The target is a leucine-rich repeat protein from Gilliamella, and the binder is a nanobody; residues are numbered sequentially along each chain.

Target sequence: MEKFIILLKKKGINYFIKNNKIIIDGNVDLYHTNIKALPNNLSISGHLNLAHSHIEELPQNLVIGGNLNLSYTHIQTLPDNLSVGGDLYLAYSDIKTLPNTFFVEEI

Starting binder sequence: DVQLQASGGGSVQAGGSLRLSCVASQNIFEDFLSGWYRQVPGSQRERVALIHFSYKSYAGSVEGRFTISRDNAKNSIYLQMNNLKPEDSAVYYCRATDGNNYWGQGTQVTVSS

Nothing here was measured in a laboratory: the structures are computed, and each mutation's effect is called from how a structure prediction model scores the interface.

## Asn101Trp, in CDR3

The first candidate replaces a small polar residue near the end of the binder's CDR3 with the largest aromatic one. In the starting design, which serves as the first incumbent, Asn101 makes no lasting contact with the target.

Once Asn101Trp is introduced, the interaction between this binder and the target is predicted to weaken. The model does not settle on a reliable position for Trp101, so no new contact can be credited or blamed. The sheer bulk of the side chain may be hard to accommodate here. The starting design remains the incumbent.

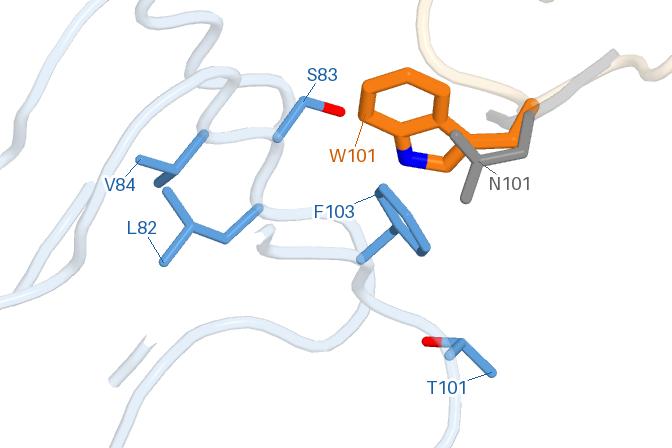
Asn101Trp laid onto the earlier design's pose, with the old side chain in gray, the new one in orange and target residues, including Ser83, Thr101 and Phe103, in blue. Here and below, any dashes link polar atoms that lie close in one sampled model; the text follows the consensus of the predictions, so the two can differ.

## Arg95Ala, in CDR3

Arg95 lies at the start of CDR3, where its long, positively charged side chain makes only glancing contact with the target's Ser83 and Phe103. The mutation cuts it back to a single methyl group.

Arg95Ala makes the predicted binding stronger. Ala95 itself has no lasting contact with the target, so the gain does not come from new interactions at this position. A plausible reading is that a bulky charge beside an aromatic residue costs more than its slight contacts return. Arg95Ala is carried forward in the new incumbent.

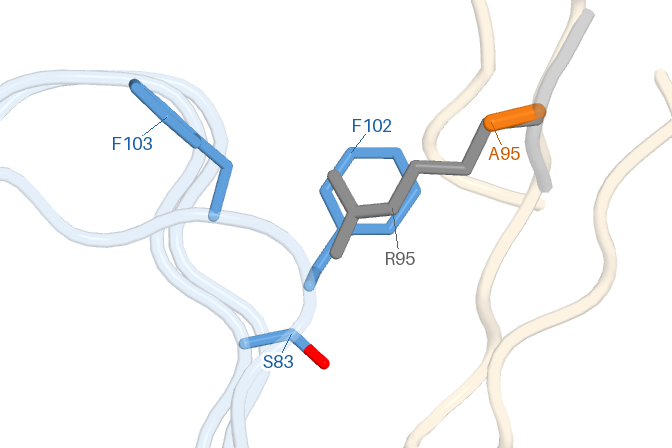
Arg95Ala beside target residues Ser83, Phe102 and Phe103.

## Asp98Thr, in CDR3

Asp98 lightly touches the target's Lys21, Asn61 and Val63. Threonine keeps some polarity but removes the negative charge.

The binder with Asp98Thr should, by prediction, bind the target less avidly than the incumbent. Thr98 has no steady contact. Elsewhere, His52 gains packing on Val63 and Tyr55 on Gly65 and Gly66, while Leu33 loses Val63 and Phe53 loses Asp25. Losing a negative charge close to Lys21 is a likely contributor. The incumbent stands.

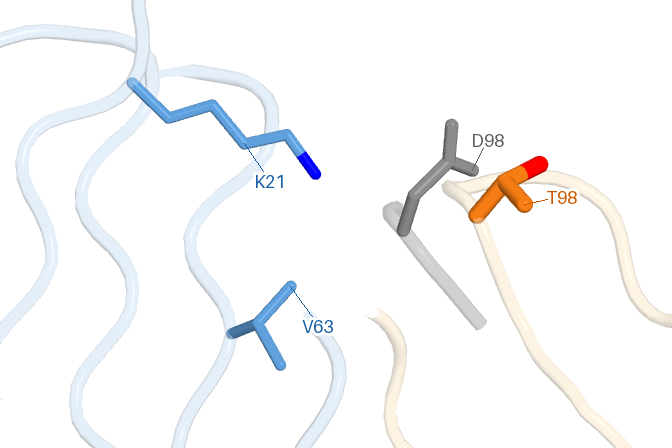
Asp98Thr beside target residues Lys21 and Val63.

## Asn101Tyr, in CDR3

This candidate returns to position 101 with a different aromatic residue. In the incumbent, Asn101 brushes against the target's Ser83, Thr101 and Phe102 without packing firmly on any of them.

Looking at Asn101Tyr, the predicted binding verdict is neutral. Tyr101 packs on Ser83, a firmer contact than asparagine had, yet one that brings no predicted gain. Contact with a small polar residue may simply add little. The incumbent is unchanged.

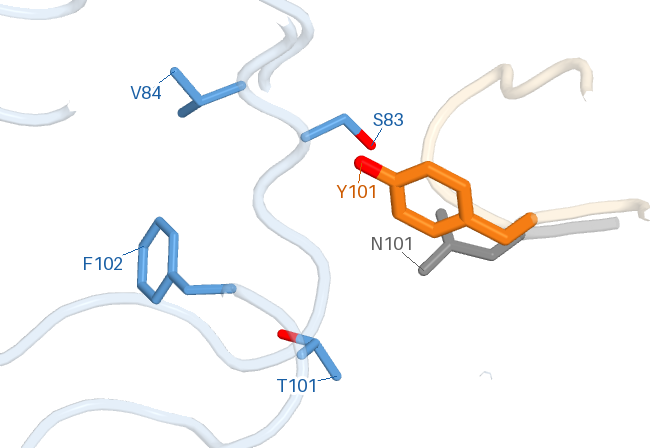
Asn101Tyr beside target residues Ser83, Val84, Thr101 and Phe102.

## Phe53Leu, in CDR2

Phe53 packs on the target's Phe16, Ile23 and Asp25. Leucine is also hydrophobic, but smaller and without a ring.

For the binder in complex with the target, the Phe53Leu variant is predicted to be an affinity-neutral change. Leu53 keeps Ile23 and Asp25, gives up Phe16 and adds Ser45. Around it, Tyr55 packs on Gly65 and Gly66 and Trp103 on Phe102, while His52 loses both its backbone and its side-chain hydrogen bond to Ser45. Retained hydrophobic character may explain why the swap is tolerated. The incumbent keeps Phe53.

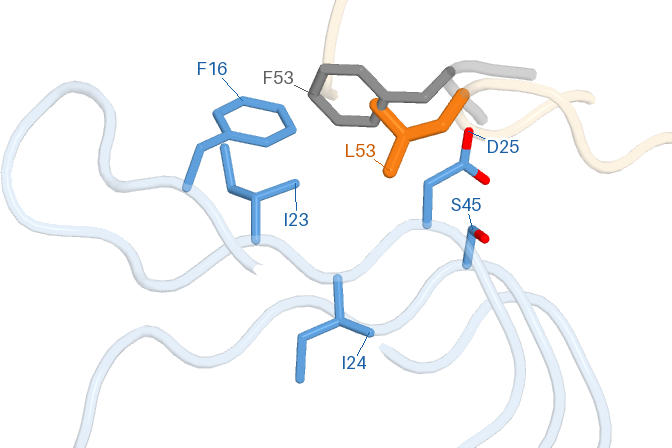
Phe53Leu beside target residues Phe16, Ile23, Asp25 and Ser45.

## Leu33Phe, in CDR1

Leu33 packs on the target's Val63 and Gly65. Phenylalanine preserves the hydrophobicity but puts a larger, flat ring in place of a branched chain.

Once Leu33Phe is introduced, the interaction between this binder and the target is predicted to weaken greatly. The model gives no dependable placement for Phe33, so its contacts cannot be read. Since both residues are hydrophobic, size and shape are the likelier problem. The incumbent retains Leu33.

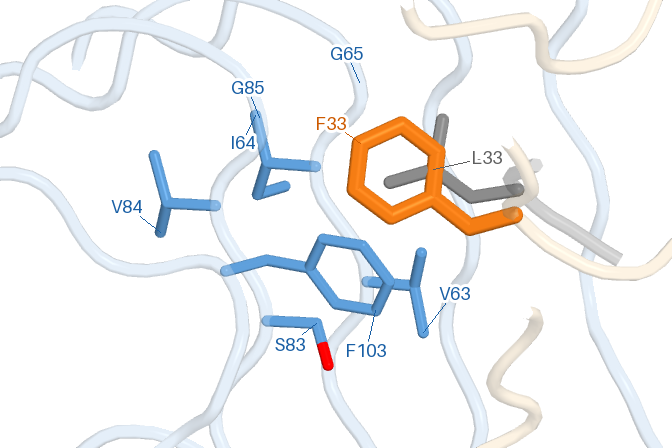
Leu33Phe beside target residues including Val63, Gly65 and Phe103.

## Ala96Leu, in CDR3

Ala96 has no steady contact with the target. The mutation extends it into a larger hydrophobic side chain.

Ala96Leu makes the predicted binding weaker. Leu96 only grazes Phe102. Meanwhile His52 packs on Val63 but loses both hydrogen bonds to Ser45, Tyr55 gains a hydrogen bond to the target's His47, and Phe53 no longer packs on Phe16. The added bulk may disturb the interface more than its faint new contact repays. The incumbent is retained.

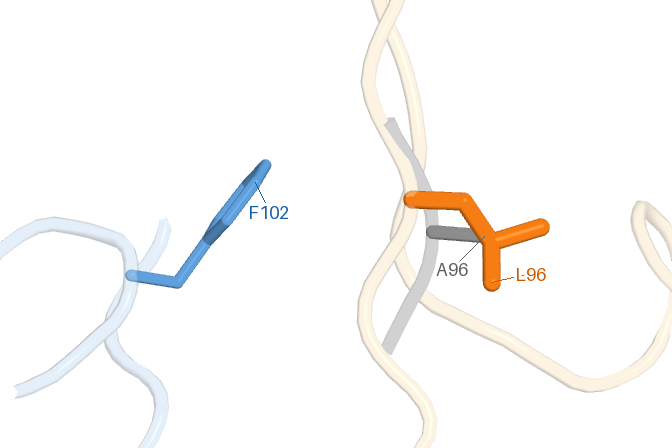
Ala96Leu beside target residue Phe102.

## Phe53Tyr, in CDR2

Position 53 is tested again, this time with the aromatic ring kept and a hydroxyl group added. The incumbent's Phe53 packs on the target's Phe16, Ile23 and Asp25.

The binder with Phe53Tyr should, by prediction, bind the target more avidly than the incumbent. Tyr53 keeps all three contacts and adds Ser45. Trp103 also packs on Phe102, although His52 loses both hydrogen bonds to Ser45. Tyrosine may suit this mixed surface because it pairs an aromatic ring with a polar group. Phe53Tyr joins Arg95Ala in the new incumbent.

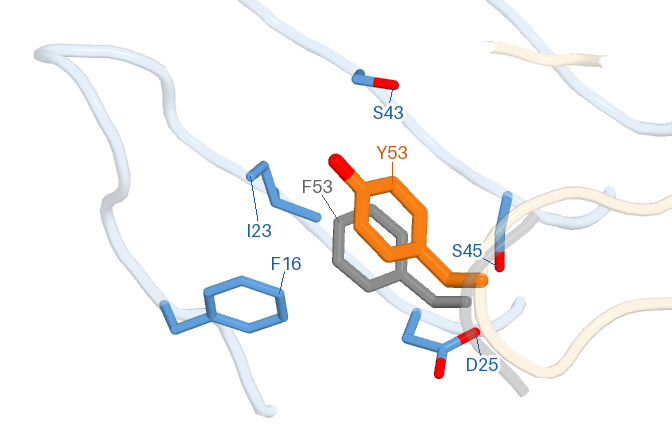
Phe53Tyr beside target residues Phe16, Ile23, Asp25, Ser43 and Ser45.

## Thr97Asp, in CDR3

Thr97 hydrogen-bonds to the target's Ser83 and packs on Phe103. Aspartate is similar in size but brings a negative charge.

Looking at Thr97Asp, the predicted binding verdict is strongly unfavorable. Asp97 nevertheless keeps the hydrogen bond to Ser83 and packs on both Phe102 and Phe103. Tyr55 gains a hydrogen bond to His47, while Leu33 loses Val63. The contact list does not account for so large a drop; a charge set against two aromatic residues is one possible cause. The incumbent keeps Thr97.

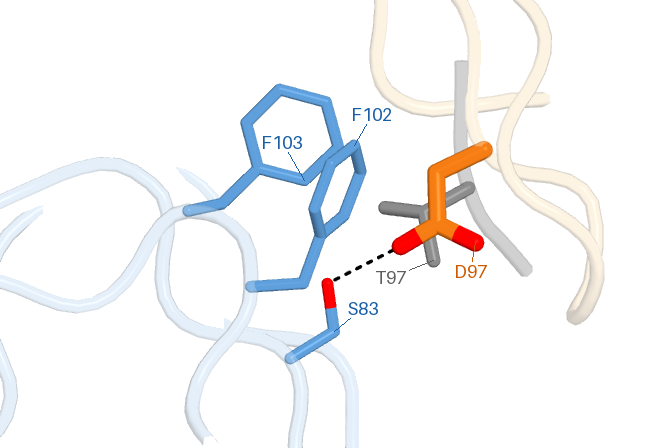
Thr97Asp beside target residues Ser83, Phe102 and Phe103.

## Leu50His, in CDR2

Leu50 packs on the target's Gly85 and Phe103. Histidine is more polar and carries a ring.

For the binder in complex with the target, the Leu50His variant is predicted to be an affinity-reducing change. His50 still packs on Gly85 but no longer on Phe103. Nearby, Arg47 packs on Gly86 and forms salt bridges with the target's Asp87 and Glu105, which do not make up the difference. The loss of hydrophobic contact with Phe103 is the simplest explanation. The incumbent stands.

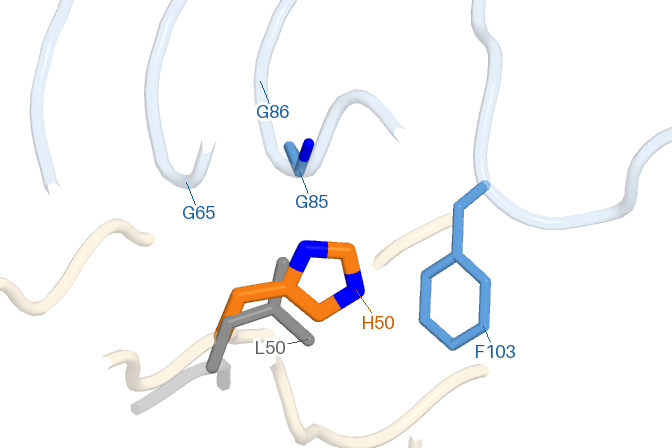
Leu50His beside target residues Gly65, Gly85, Gly86 and Phe103.

## Gly99Asn, in CDR3

Gly99, which has no side chain, lightly touches the target's Asn61, Val63, Asn81 and Ser83. Asparagine offers a polar group capable of hydrogen bonding.

Once Gly99Asn is introduced, the interaction between this binder and the target is predicted to persist unaltered. The new side chain packs on Asn61 and hydrogen-bonds to Ser83 and to the backbone of Leu62 and Asn81; Tyr55 also gains a hydrogen bond to His47. That so many polar contacts bring no predicted gain may reflect the cost of stiffening a flexible glycine. The incumbent is unchanged.

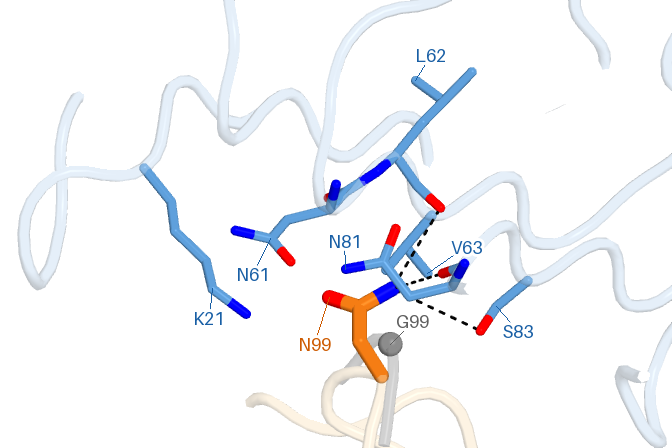
Gly99Asn beside target residues including Asn61, Leu62, Asn81 and Ser83.

## Tyr53Lys, in CDR2

Tyr53, now part of the incumbent, packs on the target's Phe16, Ile23, Asp25 and Ser45. Lysine replaces the ring with a flexible chain ending in a positive charge.

Tyr53Lys makes the predicted binding much weaker. Lys53 has no trustworthy placement, so its contacts are unknown. A charged chain is probably a poor match for Phe16 and Ile23, and the presence of acidic Asp25 evidently does not compensate. Tyr53 stays in the incumbent.

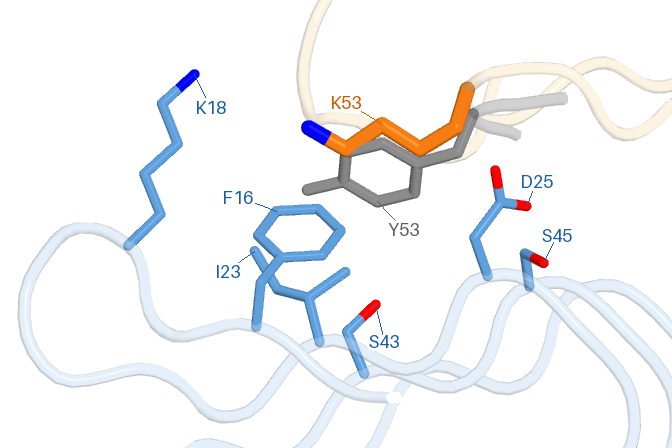
Tyr53Lys laid onto the earlier design's pose, beside target residues including Phe16, Ile23, Asp25 and Ser45.

## His52Phe, in CDR2

In the incumbent, His52 hydrogen-bonds to the target's Ser43 and packs on Ser45 and Val63. Phenylalanine gives up the hydrogen bond for a fully hydrophobic ring.

The binder with His52Phe should, by prediction, bind the target more avidly than the incumbent. Phe52 packs on Ser43, Ile44, Ser45 and Val63. Broader hydrophobic contact, now including Ile44, probably outweighs the lost hydrogen bond. The new incumbent carries Arg95Ala, Phe53Tyr and His52Phe.

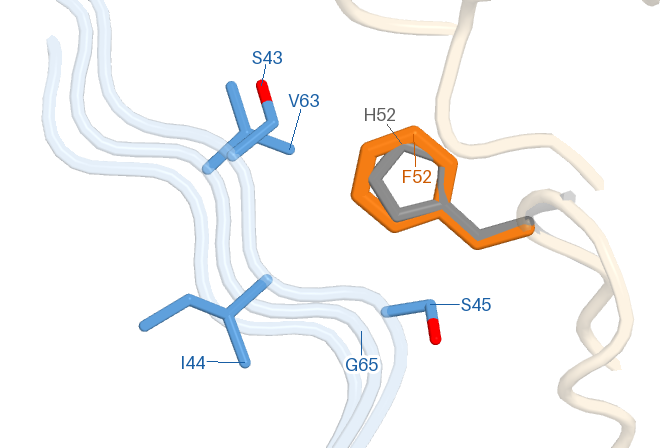
His52Phe beside target residues Ser43, Ile44, Ser45, Val63 and Gly65.

## Ala95Val, in CDR3

Ala95, introduced earlier, now packs on the target's Phe102 and Phe103. Valine is slightly larger and more hydrophobic.

Looking at Ala95Val, the predicted binding verdict is neutral. Val95 packs on Phe103 but not Phe102. Both residues are small and uncharged, which may be why they are interchangeable here. The incumbent keeps Ala95.

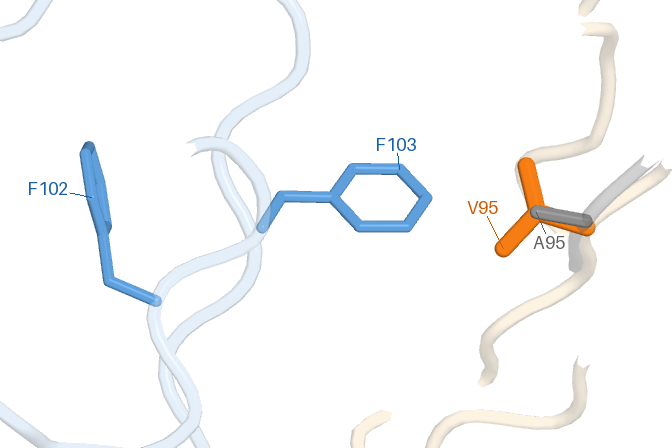
Ala95Val beside target residues Phe102 and Phe103.

## Asn101Met, in CDR3

Asn101 now packs on the target's Phe102. Methionine offers a longer, flexible and largely hydrophobic side chain.

For the binder in complex with the target, the Asn101Met variant is predicted to be an affinity-neutral change. Met101 packs on the same Phe102, and Thr97 additionally packs on Ser83. The unchanged contact at position 101 fits the flat result. The incumbent retains Asn101.

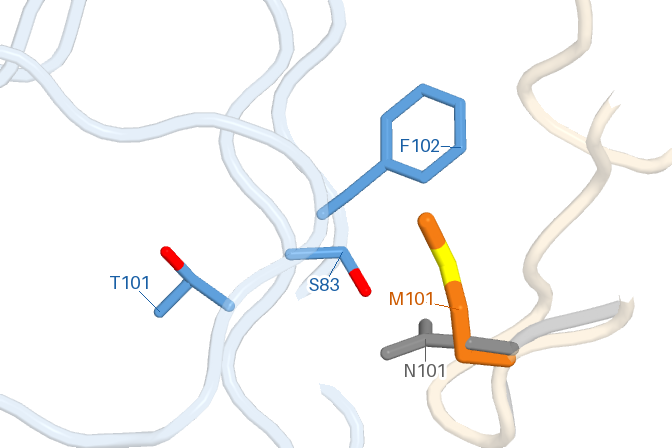
Asn101Met beside target residues Ser83, Thr101 and Phe102.

## Phe52Ile, in CDR2

The incumbent's Phe52 packs on the target's Ser43, Ile44, Ser45 and Val63. Isoleucine stays hydrophobic but is smaller and lacks the ring.

Once Phe52Ile is introduced, the interaction between this binder and the target is predicted to weaken greatly. Ile52 keeps only Ser45 and Val63. The losses spread: Asp31 no longer packs on Lys18, nor Tyr53 on Asp25 and Ser45. The smaller side chain probably cannot cover the surface that the ring does. Phe52 remains in the incumbent.

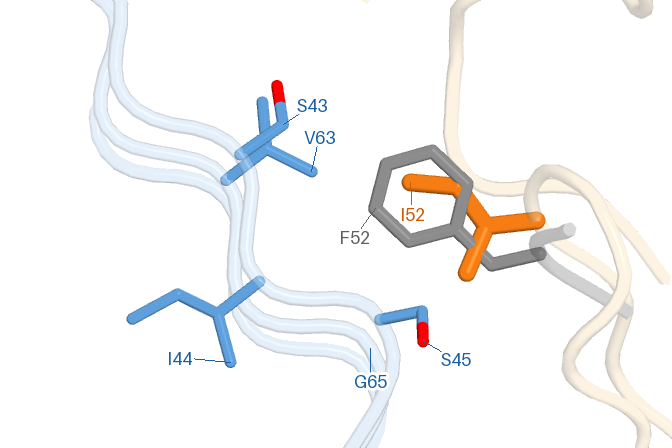
Phe52Ile beside target residues Ser43, Ile44, Ser45, Val63 and Gly65.

## Tyr55Thr, in CDR2

Tyr55 packs on the target's Ser45, Gly46, Gly65 and Gly66. Threonine is much smaller but still has a hydroxyl group.

Tyr55Thr makes the predicted binding no different. Thr55 packs on Ser45 and hydrogen-bonds to it, while contact with the three glycines disappears. The new hydrogen bond may offset the lost packing. The incumbent keeps Tyr55.

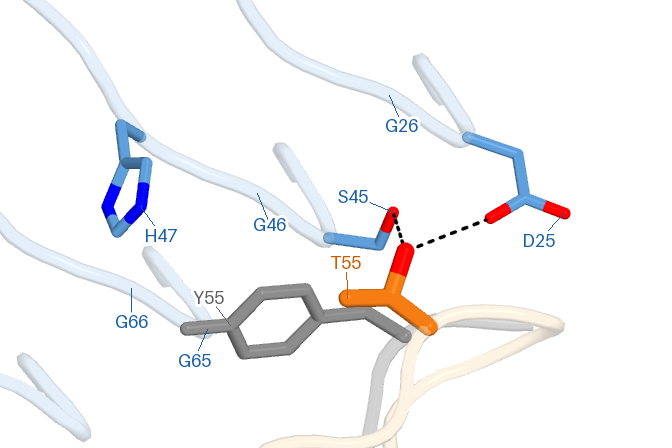
Tyr55Thr beside target residues including Ser45, Gly46, Gly65 and Gly66.

## Ser54Arg, in CDR2

Ser54 hydrogen-bonds to the target's Asp25 through both its backbone and its side chain. Arginine is far larger and positively charged, the opposite of Asp25.

The binder with Ser54Arg should, by prediction, bind the target less avidly than the incumbent. Yet Arg54 keeps the backbone hydrogen bond, packs on Asp25 and forms a salt bridge with it. These contacts do not explain the decline; the cost of holding a long, flexible side chain in place is one possibility. The incumbent stands.

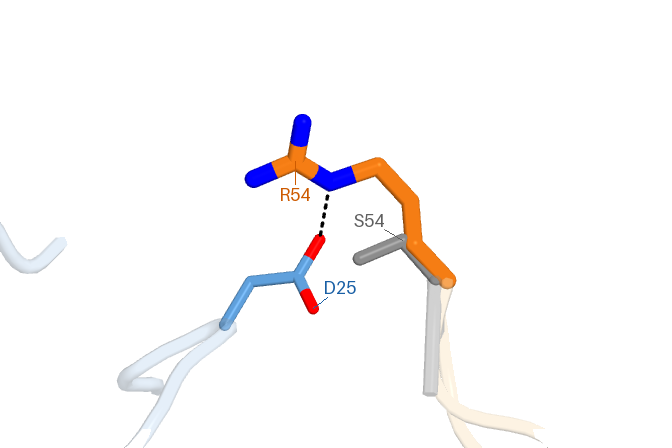
Ser54Arg beside target residue Asp25.

## The best design and what the target wants

The overall best design is the starting nanobody with Arg95Ala, Phe53Tyr and His52Phe, and its predicted binding is far stronger than that of the start.

Final binder sequence: DVQLQASGGGSVQAGGSLRLSCVASQNIFEDFLSGWYRQVPGSQRERVALIFYSYKSYAGSVEGRFTISRDNAKNSIYLQMNNLKPEDSAVYYCAATDGNNYWGQGTQVTVSS

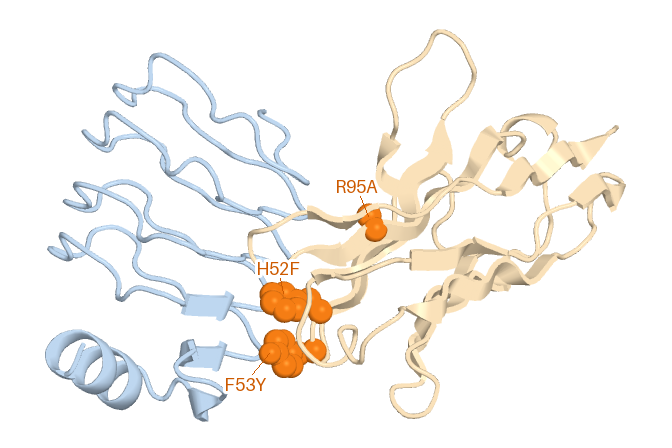
The whole final complex, with the target in pale blue, the binder in pale orange and the changed side chains as orange spheres.

The predictions favor a CDR2 that presents aromatic rings to the target's strands. Position 52 wants phenylalanine, which covers Ser43, Ile44, Ser45 and Val63; histidine is weaker and isoleucine far weaker. Position 53 does best with tyrosine against Phe16, Ile23, Asp25 and Ser45. Phenylalanine and leucine score alike below it, and lysine is to be avoided. Position 54 favors compact serine beside Asp25, even though arginine can form a salt bridge there. Position 55 tolerates either tyrosine or threonine.

Around the target's Phe103, leucine is preferred over phenylalanine at position 33 and over histidine at position 50. In CDR3, position 95 favors a small, uncharged residue over arginine, position 96 prefers alanine to leucine, and position 97 prefers threonine to aspartate. Aspartate at 98 is better than threonine, perhaps because of nearby Lys21. Position 99 accepts glycine or asparagine, and position 101 accepts asparagine, tyrosine or methionine but not tryptophan, though that last comparison was made in the starting design, before Arg95Ala.

Glu30 and Asp31 form salt bridges with the target's Lys18 in the final model. Keeping these acids seems sensible, but neither was varied, so their importance remains untested. More broadly, an added contact is no guarantee of a better design: several candidates gain hydrogen bonds or salt bridges without any predicted improvement.